Scientist: The target is a phage-related protein from Micrococcales: MRDVDIRAALIAGIRREHPDSTENRVWSELAVVLGASRVDVCLVNDTLTGWEIKSPRDNFDRLDAQIRHYDQVLDFAHIVVTSKDIQRARARVPARWGIVEAIEQDGVVSLRRRRQARRNRRVDPLSLAQLLWRNEAMDELGTRGVRGSWSKATRWDLWDALVAALTVEELRAAVRGRLKARPAREADRPYKQDGATLPQRAT

The starting binder is this nanobody, numbered sequentially: QLQLVESGGGLVQAGGSLRLSCTASGSAYLMGWFRQGPGKEREFVAYINLGSGNTYYADSVKGRFTISRDNAKNTLYLQMNSLKSEDTAVYYCAAVSRELGYRRVWGKGTRVTVSS

Backbone model:
């Protein structure tokens, strides 16, 4: 059972449970904590939910770092493992994390929830702010009347301003709104110029 | 644990001045002021980055309000000049600490009333 098969089954299941594409957006490979980790699959709606896929070929060596980074931004987090790794996953992830079992039968991968995720109440405001593109950060600050020389500001200046001026709930809402509104996935870039998205085309 | 104690609120005539103070009981990397007027949501007023010393203001107060600090006393000030009736609000000190995971801590607030 390969990562791509588990990923395809997971995305199909998410879309089946959340069919309204105007309210729900699936993100693959969301970079978090300035690219220190990438979340395999995310669902963006009124929350930010993520899944880490550990295929049979994967080791768990980076999982502790992934847990820390995912918990800085995600409202709900899950690990997706095959049956042989269920107890290993249960021992390694926090009780708050959901556990999903990937089962292959007759060449078909299906998913079974083994543990429900619980809401993370300790997301990190700076890590949330860092999910915004430069132009998105400037727009959010402008909406709130925060004055600065943003066209010449560093990204750190913009992130500090967001953390200073927005509540965590405002940051969560801004991040979700911007992630849902971004252009197609393979066209997404960390930077924008003059309101245009440098090669942003899909999803 | 980081705690914030504000003082300096009161009644003042339009065109007058007040200085608010906020004493912190710990380290912070950003400190600032918010306000909440009658029937309104809490809004940003000003902040200072305590490392760089850079200051930032809401458009509605720029040129009239000045944020400053006294590091020896671990105290933040907001000098409010040319006060308007629109400045009537409860003013809250706020601080962001890296040790608390960049979470904002609030003071209890101090009331400022600007009469015409």
């Amino acid at each position: 059972m390969r990562d791509v098969d588990i990923r395809a089954a997971l995305i199909a299941g998410i879309r089946r449970e959340h069919p309204d594409s105007t309210e729900n957006r699936v993100w693959s490979e969301l970079a978090v904590v300035l690219g220190a980790s990438r979340v395999d699959v995310c669902l963006v709606n009124d929350t930010l939910t993520g899944w880490e896929i550990k295929s049979p070929r994967d080791n768990f060596d980076r999982l502790d770092a992934q847990i820390r980074h995912y918990d800085q931004v995600l409202d709900f987090a899950h690990i997706v493992v095959t049956s042989k790794d269920i107890q290993r996953a249960r021992a390694r992830v926090p009780a708050r994390w959901g556990i999903v079992e990937a089962i292959e039968q007759d060449g078909v991968v299906s998913l079974r929830r083994r543990r429900q995720a619980r809401r993370n109440r300790r997301v990190d405001p700076l890590s949330l702010a860092q999910l915004l593109w430069r132009n998105e950060a400037m727009d959010e600050l402008g909406t709130r009347g925060v004055r600065g020389s943003w066209s010449k500001a560093t990204r750190w200046d913009l992130w500090d301003a967001l953390v200073a001026a927005l509540t965590v709930e405002e940051l969560r809402a801004a991040v979700r709104g911007r992630l849902k509104a971004r252009p197609a996935r393979e066209a997404d870039r960390p930077y924008k110029q003059d309101g245009a998205t440098l090669p942003q085309r899909a999803t | 644990q980081l705690q914030l104690v504000e003082s300096g609120g009161g009644l003042v005539q339009a065109g007058g001045s007040l200085r608010l103070s906020c004493t912190a009981s710990g380290s912070a990397y950003l400190m600032g002021w918010f306000r909440q007027g009658p029937g309104k949501e809490r809004e940003f007023v000003a902040y200072i980055n305590l490392g760089s010393g850079n200051t930032y203001y809401a458009d509605s107060v720029k040129g009239r309000f000045t944020i400053s600090r006294d590091n020896a006393k671990n105290t933040l000030y907001l000098q409010m000049n040319s006060l308007k009736s629109e400045d009537t609000a409860v003013y809250y000190c706020a601080a962001v600490s890296r040790e608390l995971g960049y979470r904002r801590v609030w003071g209890k607030g101090t009331r400022v009333t600007v009469s015409s």

Colleague: All structures and binding outcomes here are computed, not measured.

Scientist: True or false: Thr55→Leu with Tyr102→Asn would boost the binder's affinity.

Colleague: True, predicted affinity rises, and this variant becomes the baseline. Tyr102 lies against the target's Asp124, Pro125 and Leu126. The smaller Asn gives up Pro125 but hydrogen-bonds to Asp124, a natural partner for its amide. Leu55 grazes target Arg147, where Thr had no lasting contact, and binder Tyr29 loses its hydrogen bond to target Asp160. The new bond may help, but neither replacement can be credited alone.

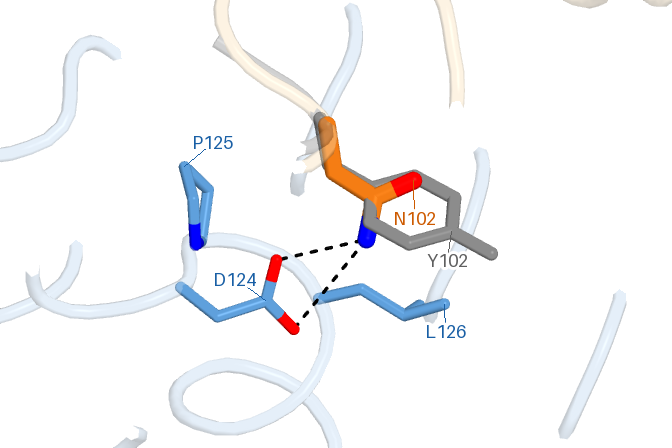
Tyr102→Asn, with the old side chain in gray, the new one in orange, and target Asp124, Pro125 and Leu126 in blue. Throughout, dashed lines are the polar contacts of just the one model drawn; the text goes by what most predictions agree on, which may be fewer bonds.

Scientist: Characterise the effect of Leu30→Val with Arg104→Phe.

Colleague: Very unfavourable: predicted binding falls sharply, and no reliable bound arrangement emerges. In the baseline, Leu30 rests on target Asp160, Val163 and Ala164, while Arg104 hydrogen-bonds to the target backbone at Val163, Ala164 and Leu166. Val has less reach and a Phe side chain cannot make those bonds, so either could be responsible.

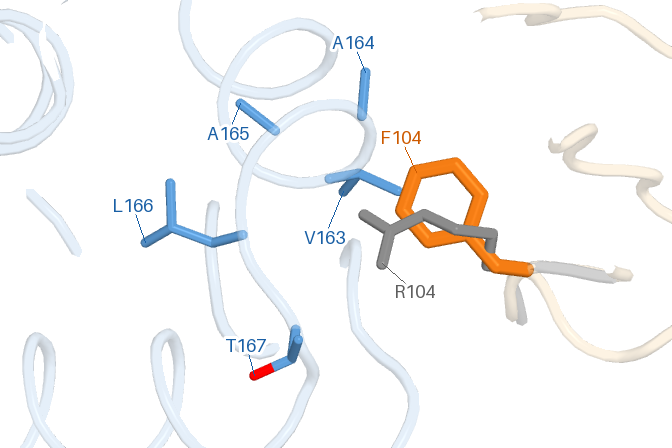
Arg104→Phe, overlaid on the earlier design's pose, near target Val163, Ala164 and Leu166.

Scientist: I only have budget for variants that improve binding. Does Tyr29→Arg qualify?

Colleague: It doesn't; predicted binding is about flat, so Tyr stays. Arg trades packing against target Asp160 for a salt bridge with it, and binder Arg103 picks up contact with target Pro125. The cost of stripping water from the charges may cancel their attraction.

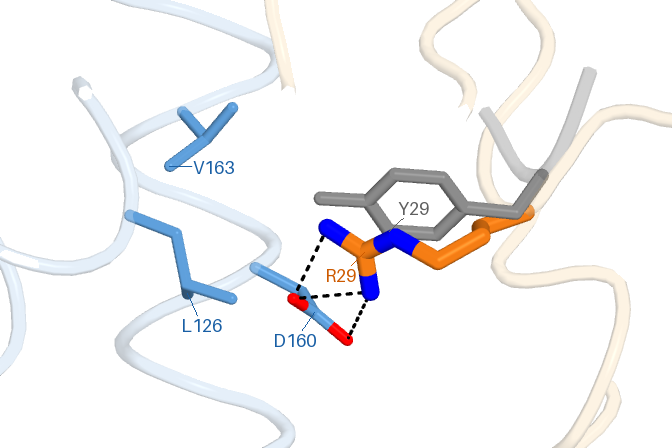
Tyr29→Arg beside target Leu126, Asp160 and Val163.

Scientist: True or false: Tyr47→Arg would raise affinity.

Colleague: False; modelled affinity drops steeply. Tyr47 covers Ala161 and Ala164 on a target helix and hydrogen-bonds to the Ala161 backbone. With Arg, the binder cannot be placed with confidence. A flexible, charged chain is probably a poor cover for these small nonpolar residues.

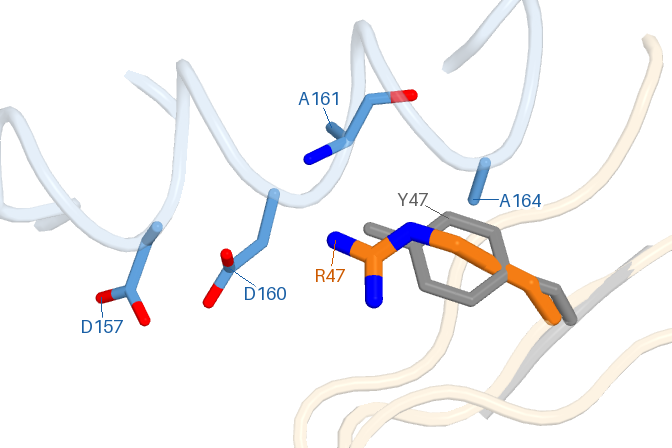
Tyr47→Arg with target Asp157, Asp160, Ala161 and Ala164.

Scientist: How would you characterise Asn102→Gly plus Arg103→Lys?

Colleague: Unfavourable: predicted binding suffers badly, and the complex becomes uncertain. Gly removes the side chain that bonds to target Asp124 and touches Leu126. Lys keeps the charge but lacks the branched tip of Arg103, a residue that hydrogen-bonds to the target backbone at Arg122 and Val123. The two effects can't be separated.

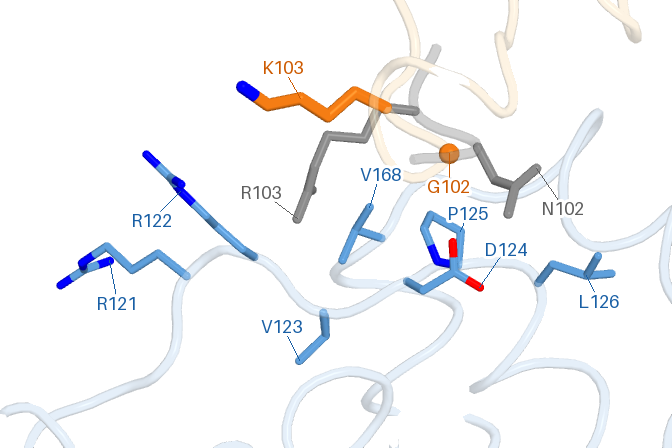
Asn102→Gly and Arg103→Lys along target residues Arg121 to Leu126.

Scientist: Does Gly101→Asn earn a place in my budget?

Colleague: No; expected binding is about the same, so Gly stays. Gly101 only brushes target Asp124 and Pro125, and Asn adds an equally faint touch on Arg122. Meanwhile, binder Arg103 loses its packing against target Arg122 and its bond to the Val123 backbone.

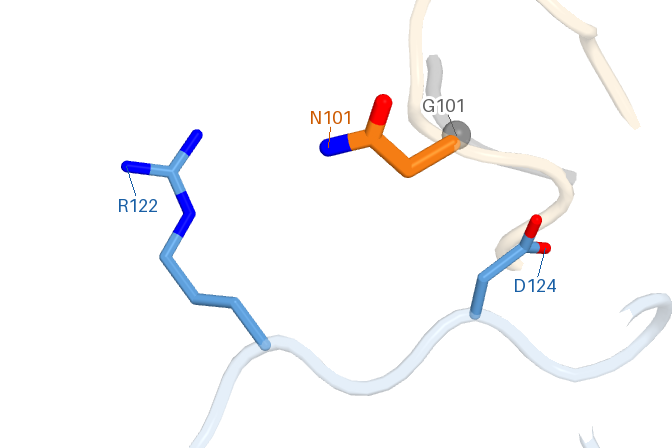
Gly101→Asn near target Arg122 and Asp124.

Scientist: True or false: Tyr47→Asp would strengthen binding.

Colleague: False; computed binding is far weaker, with no dependable placement of the binder. Asp removes the ring lying over target Ala161 and Ala164, and would put negative charge near target Asp157 and Asp160. Since both charges fare poorly here, losing the uncharged ring is a plausible common cause.

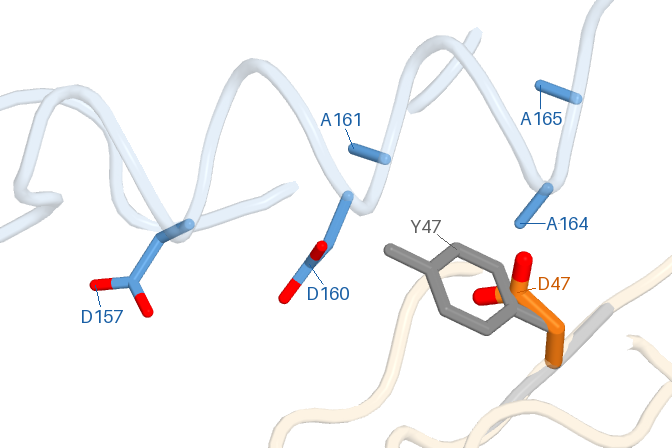
Tyr47→Asp, overlaid on the earlier design's pose, with target Asp157, Asp160, Ala161 and Ala164.

Scientist: What is the effect of Leu30→Asn with Arg103→Lys?

Colleague: Strongly unfavourable for predicted binding, and again no trustworthy complex results. Asn would bring a polar amide to the nonpolar target residues Val163 and Ala164, which Leu covers. Lys may not reproduce Arg's bonds to the target backbone at Arg122 and Val123. Either or both could matter.

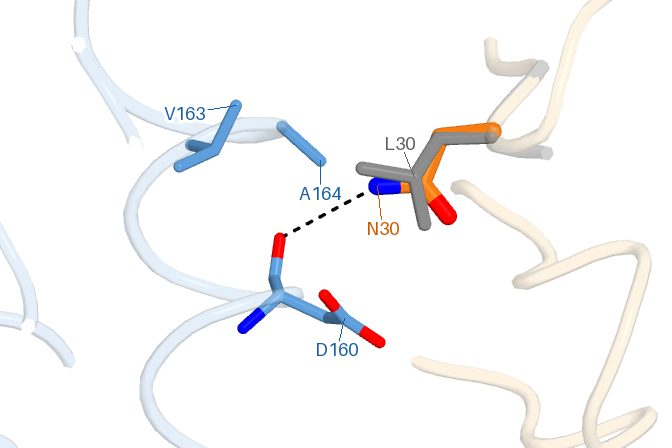
Leu30→Asn beside target Asp160, Val163 and Ala164.

Scientist: If I pay only for improvements, does Tyr47→His qualify?

Colleague: It qualifies; predicted binding goes up, and His47 joins the baseline. His stays on target Ala164 but gives up the packing and hydrogen bond at Ala161. Binder Phe44 and Tyr56 now reach Ala164 too, although Tyr56 leaves target Gly148 and binder Arg103 loses its bond to target Val123. A smaller ring may let its neighbours close around the alanine.

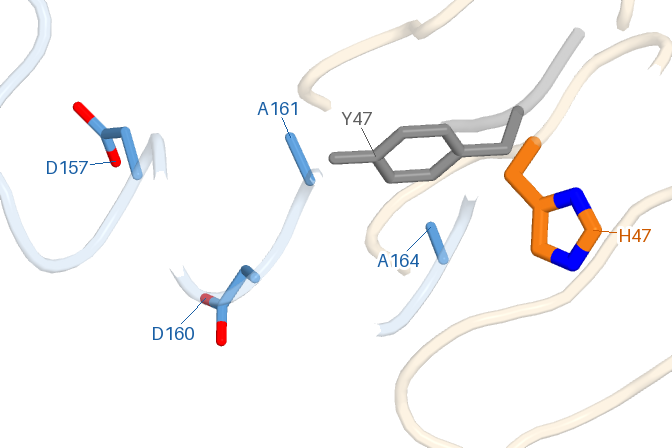
Tyr47→His with target Asp157, Asp160, Ala161 and Ala164.

Scientist: True or false: His47→Phe with Val96→Asn would boost affinity.

Colleague: True, modelled affinity rises, and both replacements are carried forward. Phe keeps the contact with target Ala164, while Asn96 only skims target Val163, which Val packed against. Binder Phe34 loses contact with target Ala165, and binder Arg104 its bond to target Leu166. A more hydrophobic ring may suit the alanine, but the contacts don't explain the gain, and neither replacement is isolated.

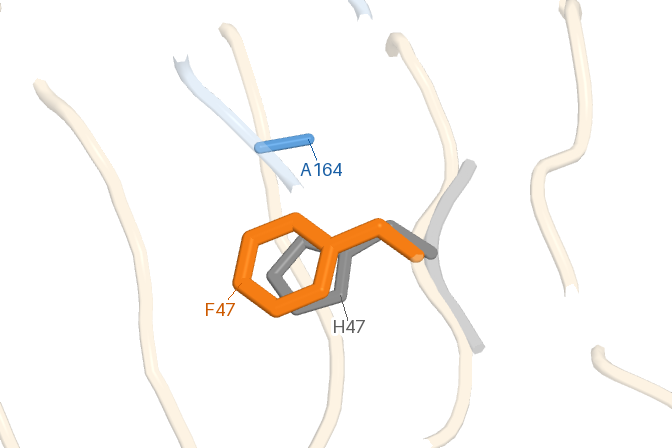
His47→Phe beside target Ala164.

Scientist: Characterise Arg104→Phe on its own.

Colleague: Unfavourable: predicted binding suffers greatly, and the binder has no convincing position on the target. Arg104 hydrogen-bonds to the backbone of target Val163 and Ala164, near a helix end where carbonyl oxygens tend to be available. Phe offers them neither a donor nor a positive charge, which probably explains why this replacement alone is so costly.

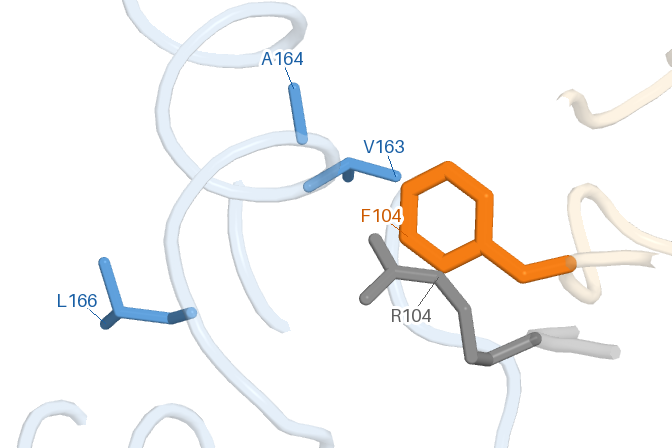
Arg104→Phe with target Val163, Ala164 and Leu166.

Scientist: Is Tyr29→Phe worth funding?

Colleague: It isn't; computed binding is roughly level, and the baseline stands. Tyr29 makes only glancing contact with target Leu126, Asp160 and Val163, and Phe still grazes the latter two. The hydroxyl seems to contribute little.

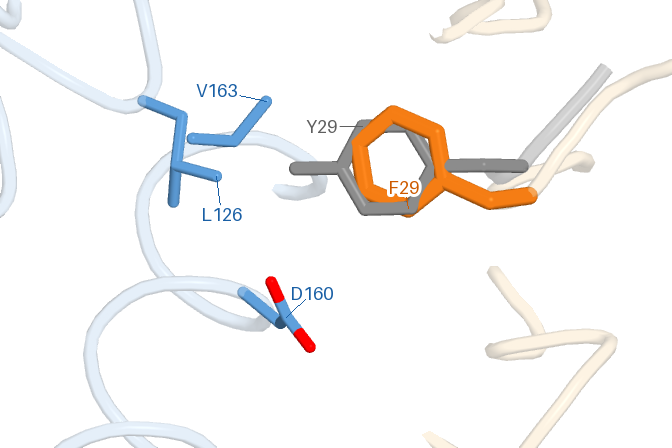
Tyr29→Phe near target Leu126, Asp160 and Val163.

Scientist: True or false: Leu30→Met with Arg98→Tyr would improve affinity.

Colleague: False; predicted affinity is far lower. Met keeps target Ala164 but exchanges Val163 for Asp160, while Tyr98, like Arg, hardly reaches target Leu126. Binder Tyr56 shifts from target Ala164 to Gly148, and binder Phe34 and Arg103 regain contacts with target Ala165 and Val123, respectively. Poorer coverage of the helix may outweigh those gains, though Tyr98 could share the blame.

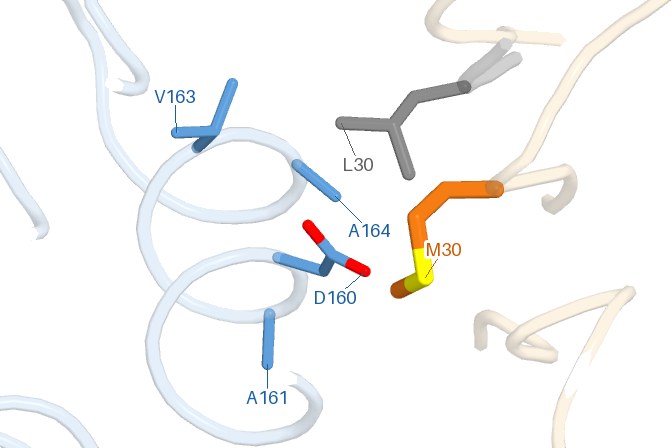
Leu30→Met with target Asp160, Ala161, Val163 and Ala164.

Scientist: How do Leu30→Gly and Asn96→Gly together affect binding?

Colleague: Very unfavourably: expected binding plunges, and the bound arrangement is unresolved. Leu30's packing against target Val163 and Ala164 is removed, as is Asn96's light touch on Val163. Two glycines could leave a gap or loosen the binder itself.

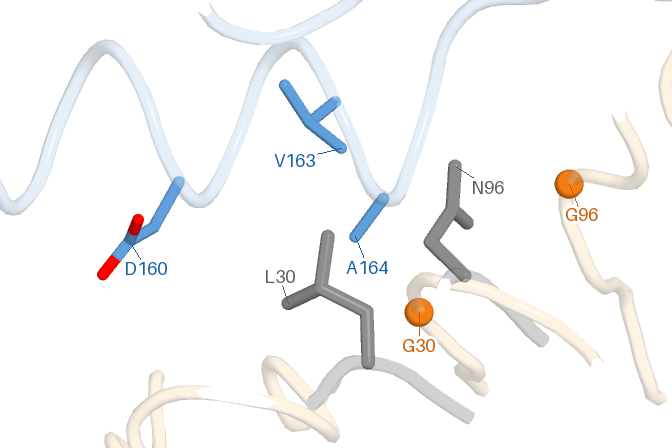
Leu30→Gly and Asn96→Gly near target Asp160, Val163 and Ala164.

Scientist: Does Tyr29→Phe with Leu30→Ile qualify for my budget?

Colleague: It doesn't; predicted binding is much worse. Ile keeps target Ala164 but loses Val163, and both new residues lean on target Asp160. Binder Phe44 and Tyr56 come off target Ala164, and Phe44 off Ala165 too. New contacts from binder Phe47, Ser52 and Tyr56 to target Ala161, Asp157 and Gly148, respectively, don't compensate. Since Tyr29→Phe alone is about neutral, Ile is the likelier cause, perhaps because it branches closer to the backbone.

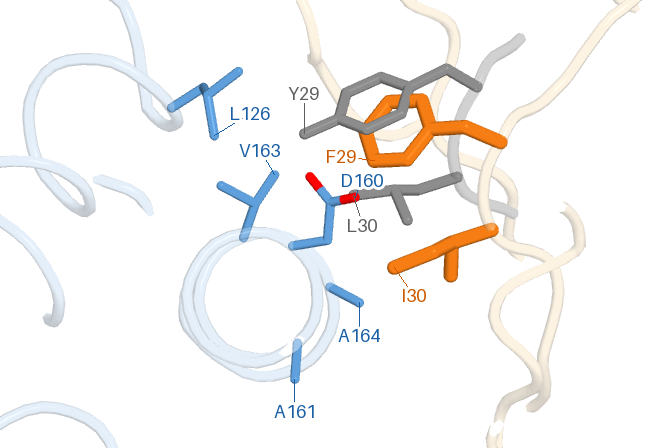
Leu30→Ile and Tyr29→Phe with target Leu126, Asp160, Val163 and Ala164.

Scientist: Which design comes out best overall?

Colleague: The one carrying Tyr47→Phe, Thr55→Leu, Val96→Asn and Tyr102→Asn. It is predicted to bind far better than the start, with a confidently modelled interface: QLQLVESGGGLVQAGGSLRLSCTASGSAYLMGWFRQGPGKEREFVAFINLGSGNLYYADSVKGRFTISRDNAKNTLYLQMNSLKSEDTAVYYCAANSRELGNRRVWGKGTRVTVSS

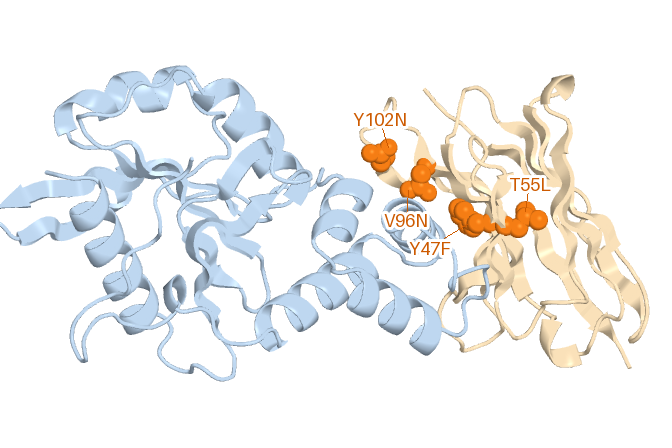
The whole final complex, with the target pale blue, the binder pale orange, and side chains that differ from the start as orange spheres.

Scientist: So what does this target want from a binder?

Colleague: The predictions favour close nonpolar cover of target Val163 and Ala164, supplied by binder Leu30, Phe44, Phe47 and Tyr56. Position 47 does best with an uncharged ring lacking Tyr's hydroxyl. Position 30 appears to need Leu's particular shape, though it is never replaced alone.

Around that patch, they favour hydrogen-bond donors: binder Arg104 for the target's helix end and, on less direct evidence, binder Asn102 and Arg103 for target Asp124 and the Arg122 backbone. Binder Asn49 also bonds to target Asp160, and binder Tyr57 and Asp59 hold the target loop at Gly145 and Arg147, but no variant tests their importance.

The replacements at binder positions 29 and 101 offer little, even with a new salt bridge. The predictions argue against charge at position 47, exchanging Arg104 for a nonpolar ring, and gaining peripheral contacts at the expense of target Val163 and Ala164.